The target is pyridoxamine 5'-phosphate oxidase from Lactobacillales.

Target sequence: MKTQDIMKILEKDMKVAIFATVDENNHPHARPINIGVANEEGVFFMTSPKTNFYQQMQSNSKIAITGFLEEEYLIQVIRIEGKVRKLGKEKLQEVLQDNSYIDQVYPDKQEQQSVQVFQLYEGEGFYHSLTQGHKYTFSING

Starting minibinder sequence: NNSSESLYEQLSALADAVAAIYEFFAKKNGMTMSEAAAALGGDAFNGDGKEITRKDFEDILRDLSSSSDDDWDEFLRYYRALRQ

Here is the predicted structure of the unmutated complex.
């Protein structure tokens, strides 16, 4: 199983994962986040500058992601630990290819203009199929 | 020992715990993870909704453990599976 296959599961099958960040007092926070794109270059997602999530990632770029999916008799876990960076406009256009993800998550056009895209671009990942007992580790070097 | 090595472990532990909470809620209600995220976090859950801290997680565990033995056992099944 290759990194690309694992990331496809995260993007297409799980679609949502739990993202953990740390605040300025070194306390962890977590919340569900829609996955925009996940591939060998990492995990691309977005948030508004007004959120604690945004402020925490700006303050400390180290995050963790846990994706989980149980479907019939298949249980899959994806964990990723790594660093995020904010993307420029040009990279955003290359990655998203269209506006369907943005429009679904931020239907207000005025709010869309302030939305920032982040990339987990460097880190270590882990995949586990609990029902099959398969485990894979992978790296993101984005 | 240092806090930065413990930082990734703390982050992953909370992410796993919250994933177990959302998966438990989703399965109990016949929902996908995406539907459960919308129901619990609201329409704008990409960081706009309620965040769960370690203290919040501890409070949720206390509520689960006191409300139903079956619910507590099922949650622990997911949580332990995630931590393997």
């Amino acid at each position: 199983m290759k990194t690309q296959d694992i990331m496809k599961i995260l993007e297409k099958d799980m679609k949502v994962a739990i993202f953990a960040t740390v605040d300025e007092n070194n306390h962890p926070h977590a919340r569900p986040i829609n996955i925009g794109v996940a591939n060998e270059e990492g995990v691309f997602f977005m948030t508004s500058p007004k959120t604690n999530f945004y402020q925490q990632m700006q303050s400390n770029s180290k995050i963790a992601i846990t994706g989980f999916l149980e479907e019939e008799y298949l249980i899959q876990v994806i964990r990723i630990e790594g660093k995020v960076r904010k993307l420029g406009k040009e990279k955003l256009q290359e990655v998203l290819q269209d506006n369907s993800y943005i429009d679904q998550v931020y239907p207000d056009k005025q709010e869309q203009q302030s939305v920032q895209v982040f990339q987990l671009y460097e880190g270590e990942g882990f995949y586990h199929s609990l029902t099959q007992g398969h485990k894979y580790t992978f790296s993101i070097n984005g | 020992n240092n806090s930065s090595e413990s930082l990734y472990e703390q982050l992953s532990a909370l992410a796993d715990a919250v994933a177990a909470i959302y998966e438990f809620f989703a399965k109990k209600n016949g929902m996908t993870m995406s539907e459960a995220a919308a129901a619990l976090g609201g329409d704008a859950f990409n960081g706009d909704g309620k965040e769960i801290t370690r203290k919040d997680f501890e409070d949720i565990l206390r509520d689960l453990s006191s409300s139903s033995d079956d619910d507590w056992d099922e949650f622990l099944r997911y949580y332990r599976a995630l931590r393997q």

Every structure and outcome here comes from computational prediction, not from measurement.

## Design 1: positions 15 and 16

Would you expect p.Ala15Gly and p.Asp16Leu to loosen the starting binder's hold on the target?

Result: Yes, the predicted hold loosens. In the binder's first helix, Asp16 hydrogen-bonds to target Thr66 and forms a salt bridge with target Arg79. Leucine touches both but can make neither bond. Glycine may also destabilize the helix, so either edit could be responsible. The starting binder remains the running best.

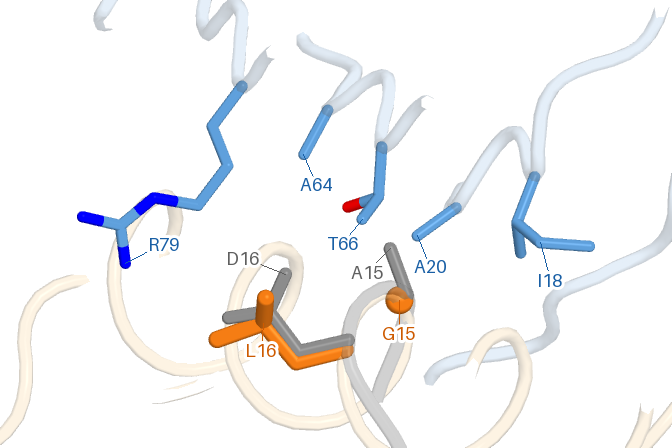
The edits p.Ala15Gly and p.Asp16Leu, with old side chains gray, new ones orange, and target residues, including Thr66 and Arg79, blue. Dashes in these pictures mark polar contacts in a single prediction; the discussion ignores those that don't recur across predictions.

## Design 2: positions 33 and 53

Would you expect p.Met33Trp and p.Thr53Ala to help this binder engage the target?

Result: No, they are predicted to hinder engagement. Binder Met33 only grazes the target, whereas tryptophan lies against target Val16, Ala17, Ile18 and Phe68. Meanwhile, alanine gives up most of binder Thr53's contact with target His29. Added packing in one place does not guarantee a better design.

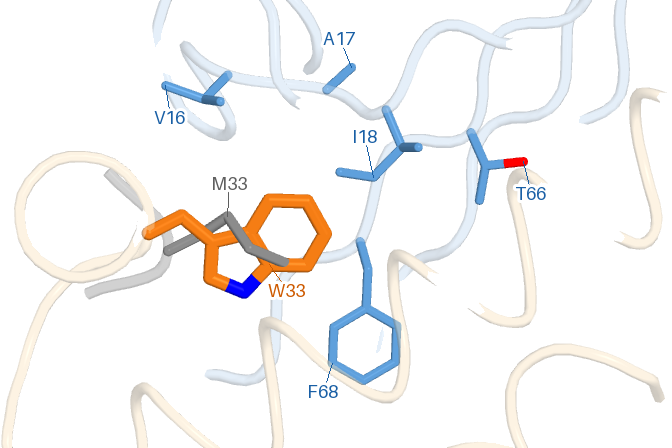
The edit p.Met33Trp beside target Val16, Ile18 and Phe68.

## Design 3: positions 8, 48 and 51

If we make p.Tyr8Met, p.Asp48Glu and p.Glu51Arg, do we lose predicted affinity?

Result: Yes, computed affinity falls. Binder Glu51 pairs with target Arg31, while arginine finds no lasting partner, plausibly because like charges repel. Binder Met8 lacks tyrosine's hydrogen bond to the backbone of target Gly82. The binder also shifts, and its residue 48 trades target Thr51 for His27.

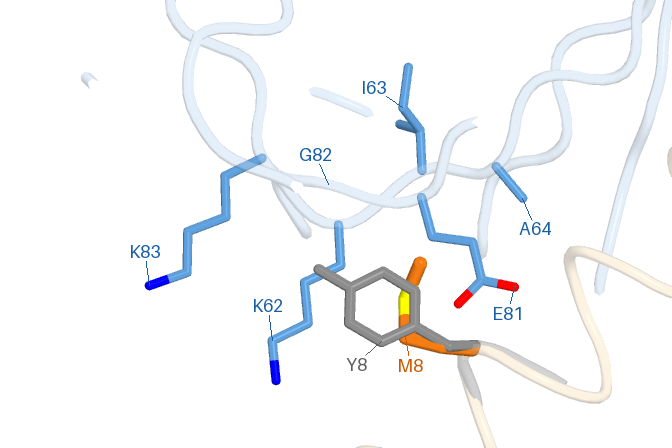
The edit p.Tyr8Met beside target Lys62, Glu81 and Gly82.

## Design 4: positions 11, 12 and 19

Do p.Leu11Asp, p.Ser12Tyr and p.Ala19Tyr leave modelled binding intact?

Result: No, they severely impair predicted binding. Binder Leu11 nestles against target Ala20, Thr21, Val22 and Ile63, and aspartate keeps only Ala20. A charge on this largely nonpolar patch is probably costly. Both new tyrosines find contacts, but the binder moves and its Tyr8 loses target Lys62 and Gly82.

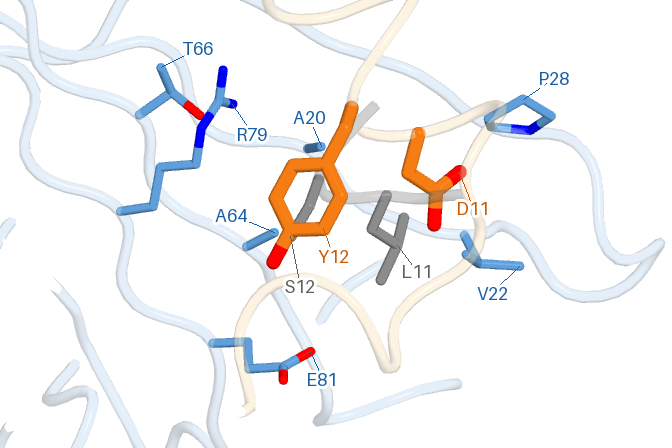
The edits p.Leu11Asp and p.Ser12Tyr near target Ala20, Ala64 and Arg79.

## Design 5: positions 11, 16 and 77

Do p.Leu11Phe, p.Asp16Glu and p.Arg77Lys strengthen predicted binding to the target?

Result: No, modelled binding gets much weaker. Binder Glu16 keeps the salt bridge to target Arg79 but loses the hydrogen bond to Thr66. Binder Phe11 loses target Ala20 and Thr21, suggesting that a rigid ring fits less well than leucine. Binder residue 77 has little contact in either form.

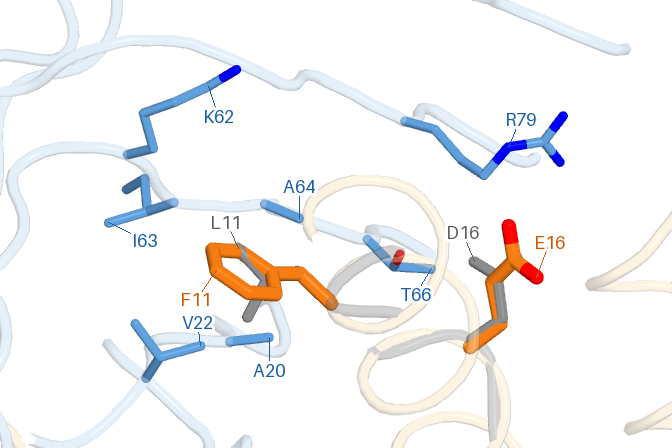
The edits p.Leu11Phe and p.Asp16Glu near target Val22, Ile63, Thr66 and Arg79.

## Design 6: positions 11, 53 and 84

Would you expect p.Leu11Val, p.Thr53Leu and p.Gln84His to loosen the binder's hold?

Result: Yes, the computed hold loosens greatly. The shorter binder Val11 touches target Ala20 and Pro28 but no longer Thr21, Val22 or Ile63. Binder Leu53 still meets target His29, and binder residue 84 stays peripheral. Lost packing at position 11 may contribute, though this design does not isolate it.

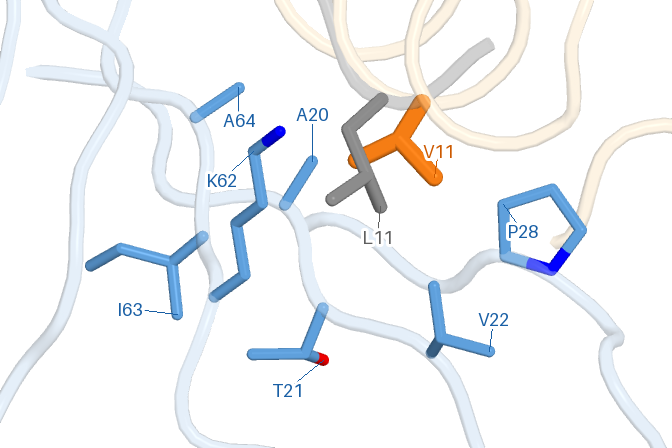
The edit p.Leu11Val among target Ala20, Val22, Pro28 and Ile63.

## Design 7: positions 12, 15 and 51

Would you expect p.Ser12Tyr, p.Ala15Ser and p.Glu51Tyr to help the binder engage?

Result: No, they are expected to hinder it. Binder Tyr12 adds packing around target Glu81, and binder Ser15 hydrogen-bonds to target Thr66. Binder Tyr51, however, forfeits the salt bridge to target Arg31 and hydrogen bonds to target His29 and Phe53. Those losses may outweigh the gains.

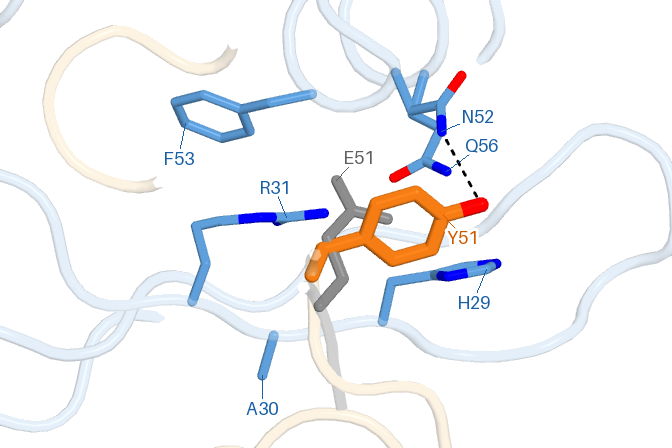
The edit p.Glu51Tyr beside target His29, Arg31 and Phe53.

## Design 8: positions 11 and 15

If we make p.Leu11Val and p.Ala15Gln, do we lose computed affinity?

Result: No, predicted affinity is roughly kept. The binder shifts, and its Val11 rests only on target Pro28. But binder Gln15 fills space that alanine hardly reaches, hydrogen-bonding to target Thr66 and the backbone of target Ile18 and Ala64. It may be compensating for valine. The running best is unchanged.

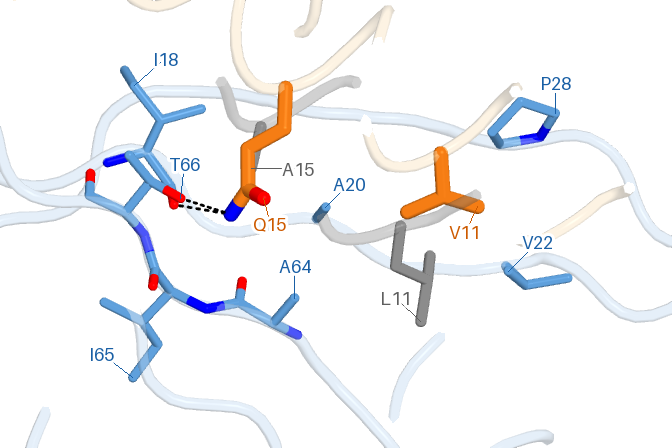
The edits p.Leu11Val and p.Ala15Gln near target Ile18, Pro28, Ala64 and Thr66.

## Design 9: positions 45, 81 and 84

Do p.Phe45Trp, p.Ala81Glu and p.Gln84Met leave predicted binding intact?

Result: Yes, modelled binding is essentially untouched. Binder Trp45 keeps phenylalanine's contact with target Asn34 and adds Met46. Binder Glu81 settles against target Leu130, while binder Met84 stays at the fringe. The added contacts bring no clear benefit, and these edits are not carried forward.

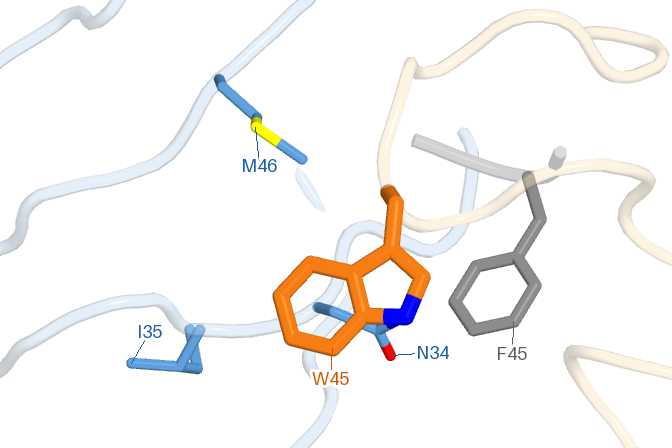
The edit p.Phe45Trp near target Asn34 and Met46, with the old binder overlaid on the new pose.

## Design 10: positions 8 and 15

Do p.Tyr8His and p.Ala15Leu strengthen modelled binding?

Result: No, predicted binding gets weaker. Binder Leu15 packs broadly, including against target Ile18, Ala64 and Thr66. Binder His8 hydrogen-bonds to target Glu81 but loses tyrosine's contacts with target Lys62 and Gly82. The smaller ring may be the cost, or leucine may crowd its neighbours.

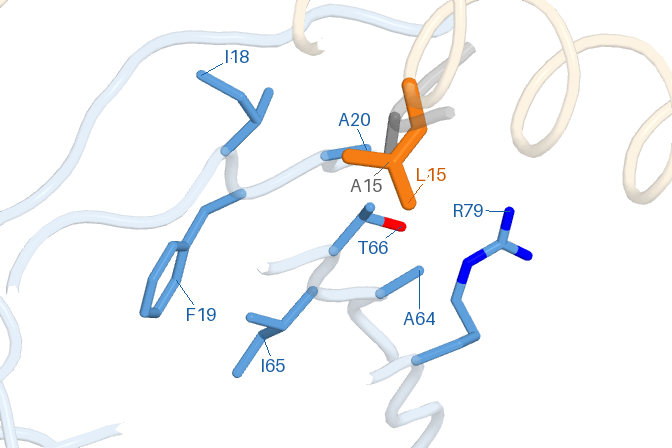
The edit p.Ala15Leu among target Ile18, Ala20, Ala64 and Thr66.

## Design 11: positions 19, 51 and 82

Would you expect p.Ala19Ile, p.Glu51Asp and p.Leu82Val to loosen the hold on the target?

Result: No, they tighten the predicted hold. Binder Ala19 meets only target Thr66, whereas isoleucine also covers Ile18, Gly67 and Phe68. Binder Asp51 preserves the salt bridge to target Arg31 and the hydrogen bond to His29. Binder Val82 loses target Val77 but keeps Phe68. Fuller nonpolar packing by isoleucine is a plausible reason, though its share cannot be separated. All three edits enter the running best.

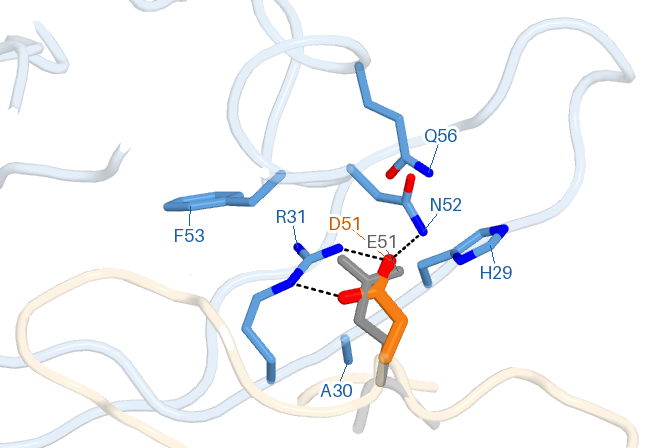
The edit p.Glu51Asp beside target His29, Arg31 and Asn52.

## Design 12: positions 14, 15 and 23

Would you expect p.Leu14Arg, p.Ala15Gly and p.Glu23Tyr to help the new running best engage?

Result: No, they are predicted to hinder it badly. Binder Arg14 retains leucine's contacts with target Pro28, His29 and Ala30, but may partly bury a charge. Binder Gly15 gives up packing against target Ile18, and binder Asp16 loses its hydrogen bond to target Thr66. A new bond from binder Tyr23 to the backbone of target Glu70 does not rescue the design.

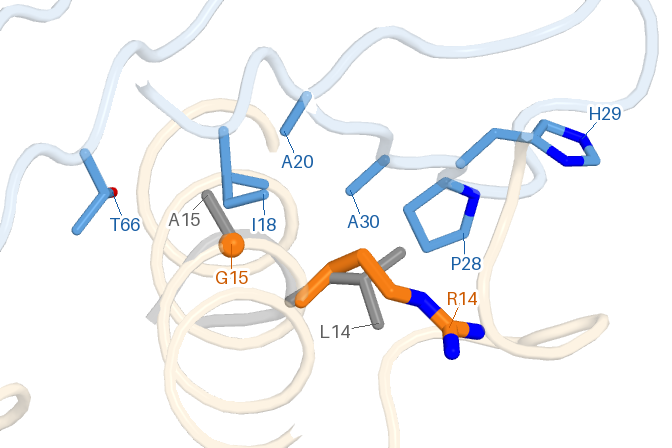
The edits p.Leu14Arg and p.Ala15Gly near target Ile18, Pro28, His29 and Ala30.

## Design 13: positions 7 and 64

If we make p.Leu7Ala and p.Leu64Ile, do we lose predicted affinity?

Result: No, we gain computed affinity. Alanine drops binder Leu7's contacts with target Val22 and Lys62, and binder residue 64 has no stable target contact before or after. Elsewhere, binder Gln10 gains packing against target Pro28, while binder Tyr78 loses its hydrogen bond to target Glu70. The contacts do not explain the improvement. Both edits join the running best.

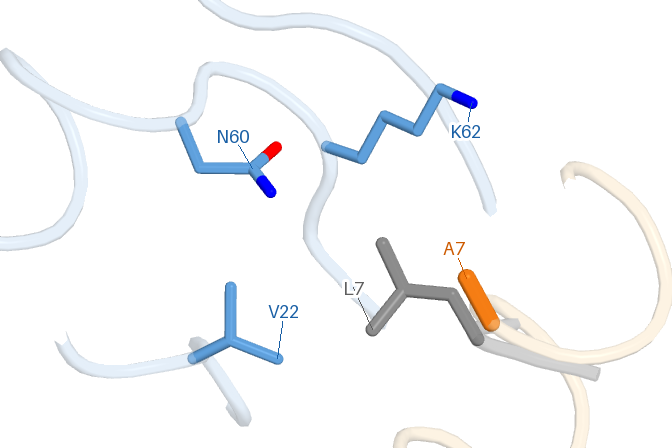
The edit p.Leu7Ala near target Val22, Asn60 and Lys62.

## Design 14: positions 45 and 47

Do p.Phe45Leu and p.Gly47Ser leave modelled binding intact?

Result: No, predicted binding is greatly impaired. In the running best, binder Phe45 lies against target Asn34 and Met46, and the backbone of binder Gly47 hydrogen-bonds to target Thr47. All these contacts disappear. This binder loop may depend on a broad aromatic ring, on glycine's freedom to bend, or on both.

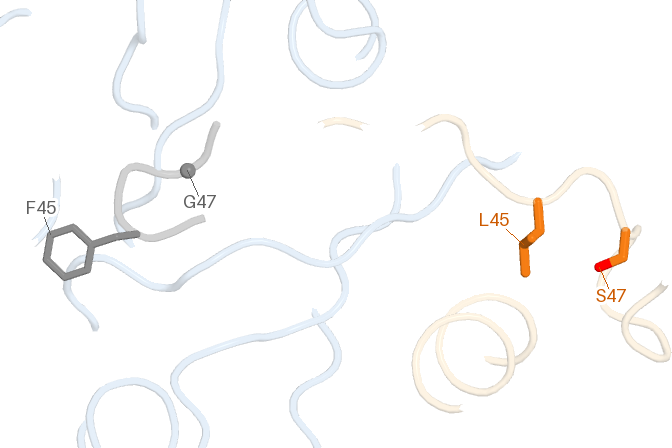
The edits p.Phe45Leu and p.Gly47Ser, with the old binder overlaid on the new pose and no target residue near enough to draw.

## Design 15: positions 18 and 82

Do p.Val18Phe and p.Val82Phe strengthen predicted binding?

Result: No, binding is expected to be much weaker. Binder Val18 fits against target Ile18 and Ala30, and binder Val82 against target Phe68. The edited binder cannot be placed reliably, so its contacts are unknown. One or both rings may be too bulky.

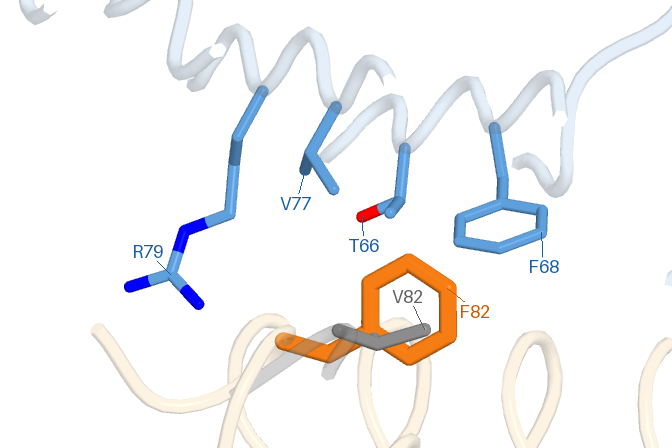
The edit p.Val82Phe with target Phe68, Val77 and Arg79.

## Design 16: positions 10, 22 and 37

Would you expect p.Gln10Glu, p.Tyr22Arg and p.Ala37Gly to loosen the binder's hold?

Result: Yes, the predicted hold loosens sharply. Binder Tyr22 and Ala37 both rest on target Pro32, the tyrosine also on target Ile18, and binder Gln10 touches target Pro28. After the edits, the binder's position is too uncertain to read contacts from. Bringing charges to these nonpolar surfaces and glycine into a helix could each do harm.

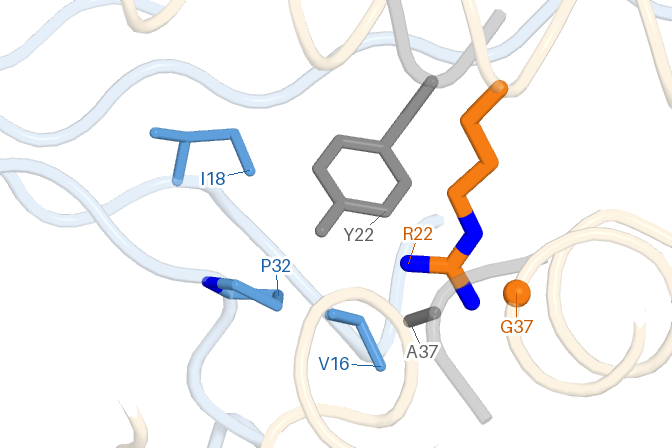
The edits p.Tyr22Arg and p.Ala37Gly with target Val16, Ile18 and Pro32.

## What this target wants

The best overall is design 13, predicted to bind far better than the start. It carries p.Leu7Ala, p.Ala19Ile, p.Glu51Asp, p.Leu64Ile and p.Leu82Val.

Final binder sequence: NNSSESAYEQLSALADAVIAIYEFFAKKNGMTMSEAAAALGGDAFNGDGKDITRKDFEDILRDISSSSDDDWDEFLRYYRAVRQ

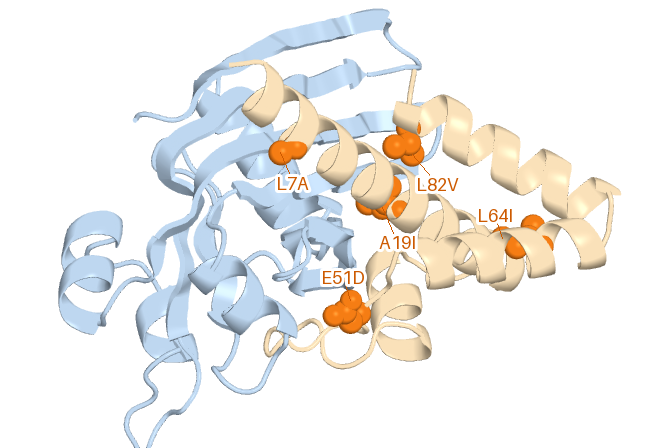
The final complex, with the target pale blue, the binder pale orange and the changed side chains as orange spheres.

The predictions favor a first helix that lays nonpolar side chains, binder Leu11, Leu14, Val18, Ile19 and Tyr22, across the target's strands, around Ile18, Ala20, Pro28, Pro32 and Phe68. Beside them, binder Tyr8 hydrogen-bonds to target Gly82, and binder Asp16 engages target Thr66 and Arg79. In the binder's loop, the favored designs keep an aromatic residue at 45, glycine at 47 and an acid at 51 facing target Arg31. A modest aliphatic side chain at binder position 82 suits target Phe68, while binder position 7 can be small.

The predictions argue against charges at binder positions 11, 14 and 22, phenylalanine at 11, 18 or 82, glycine in the contacting helices, and loss of the acid at 16 or 51. Because every design combines edits, these preferences for single positions remain inferences.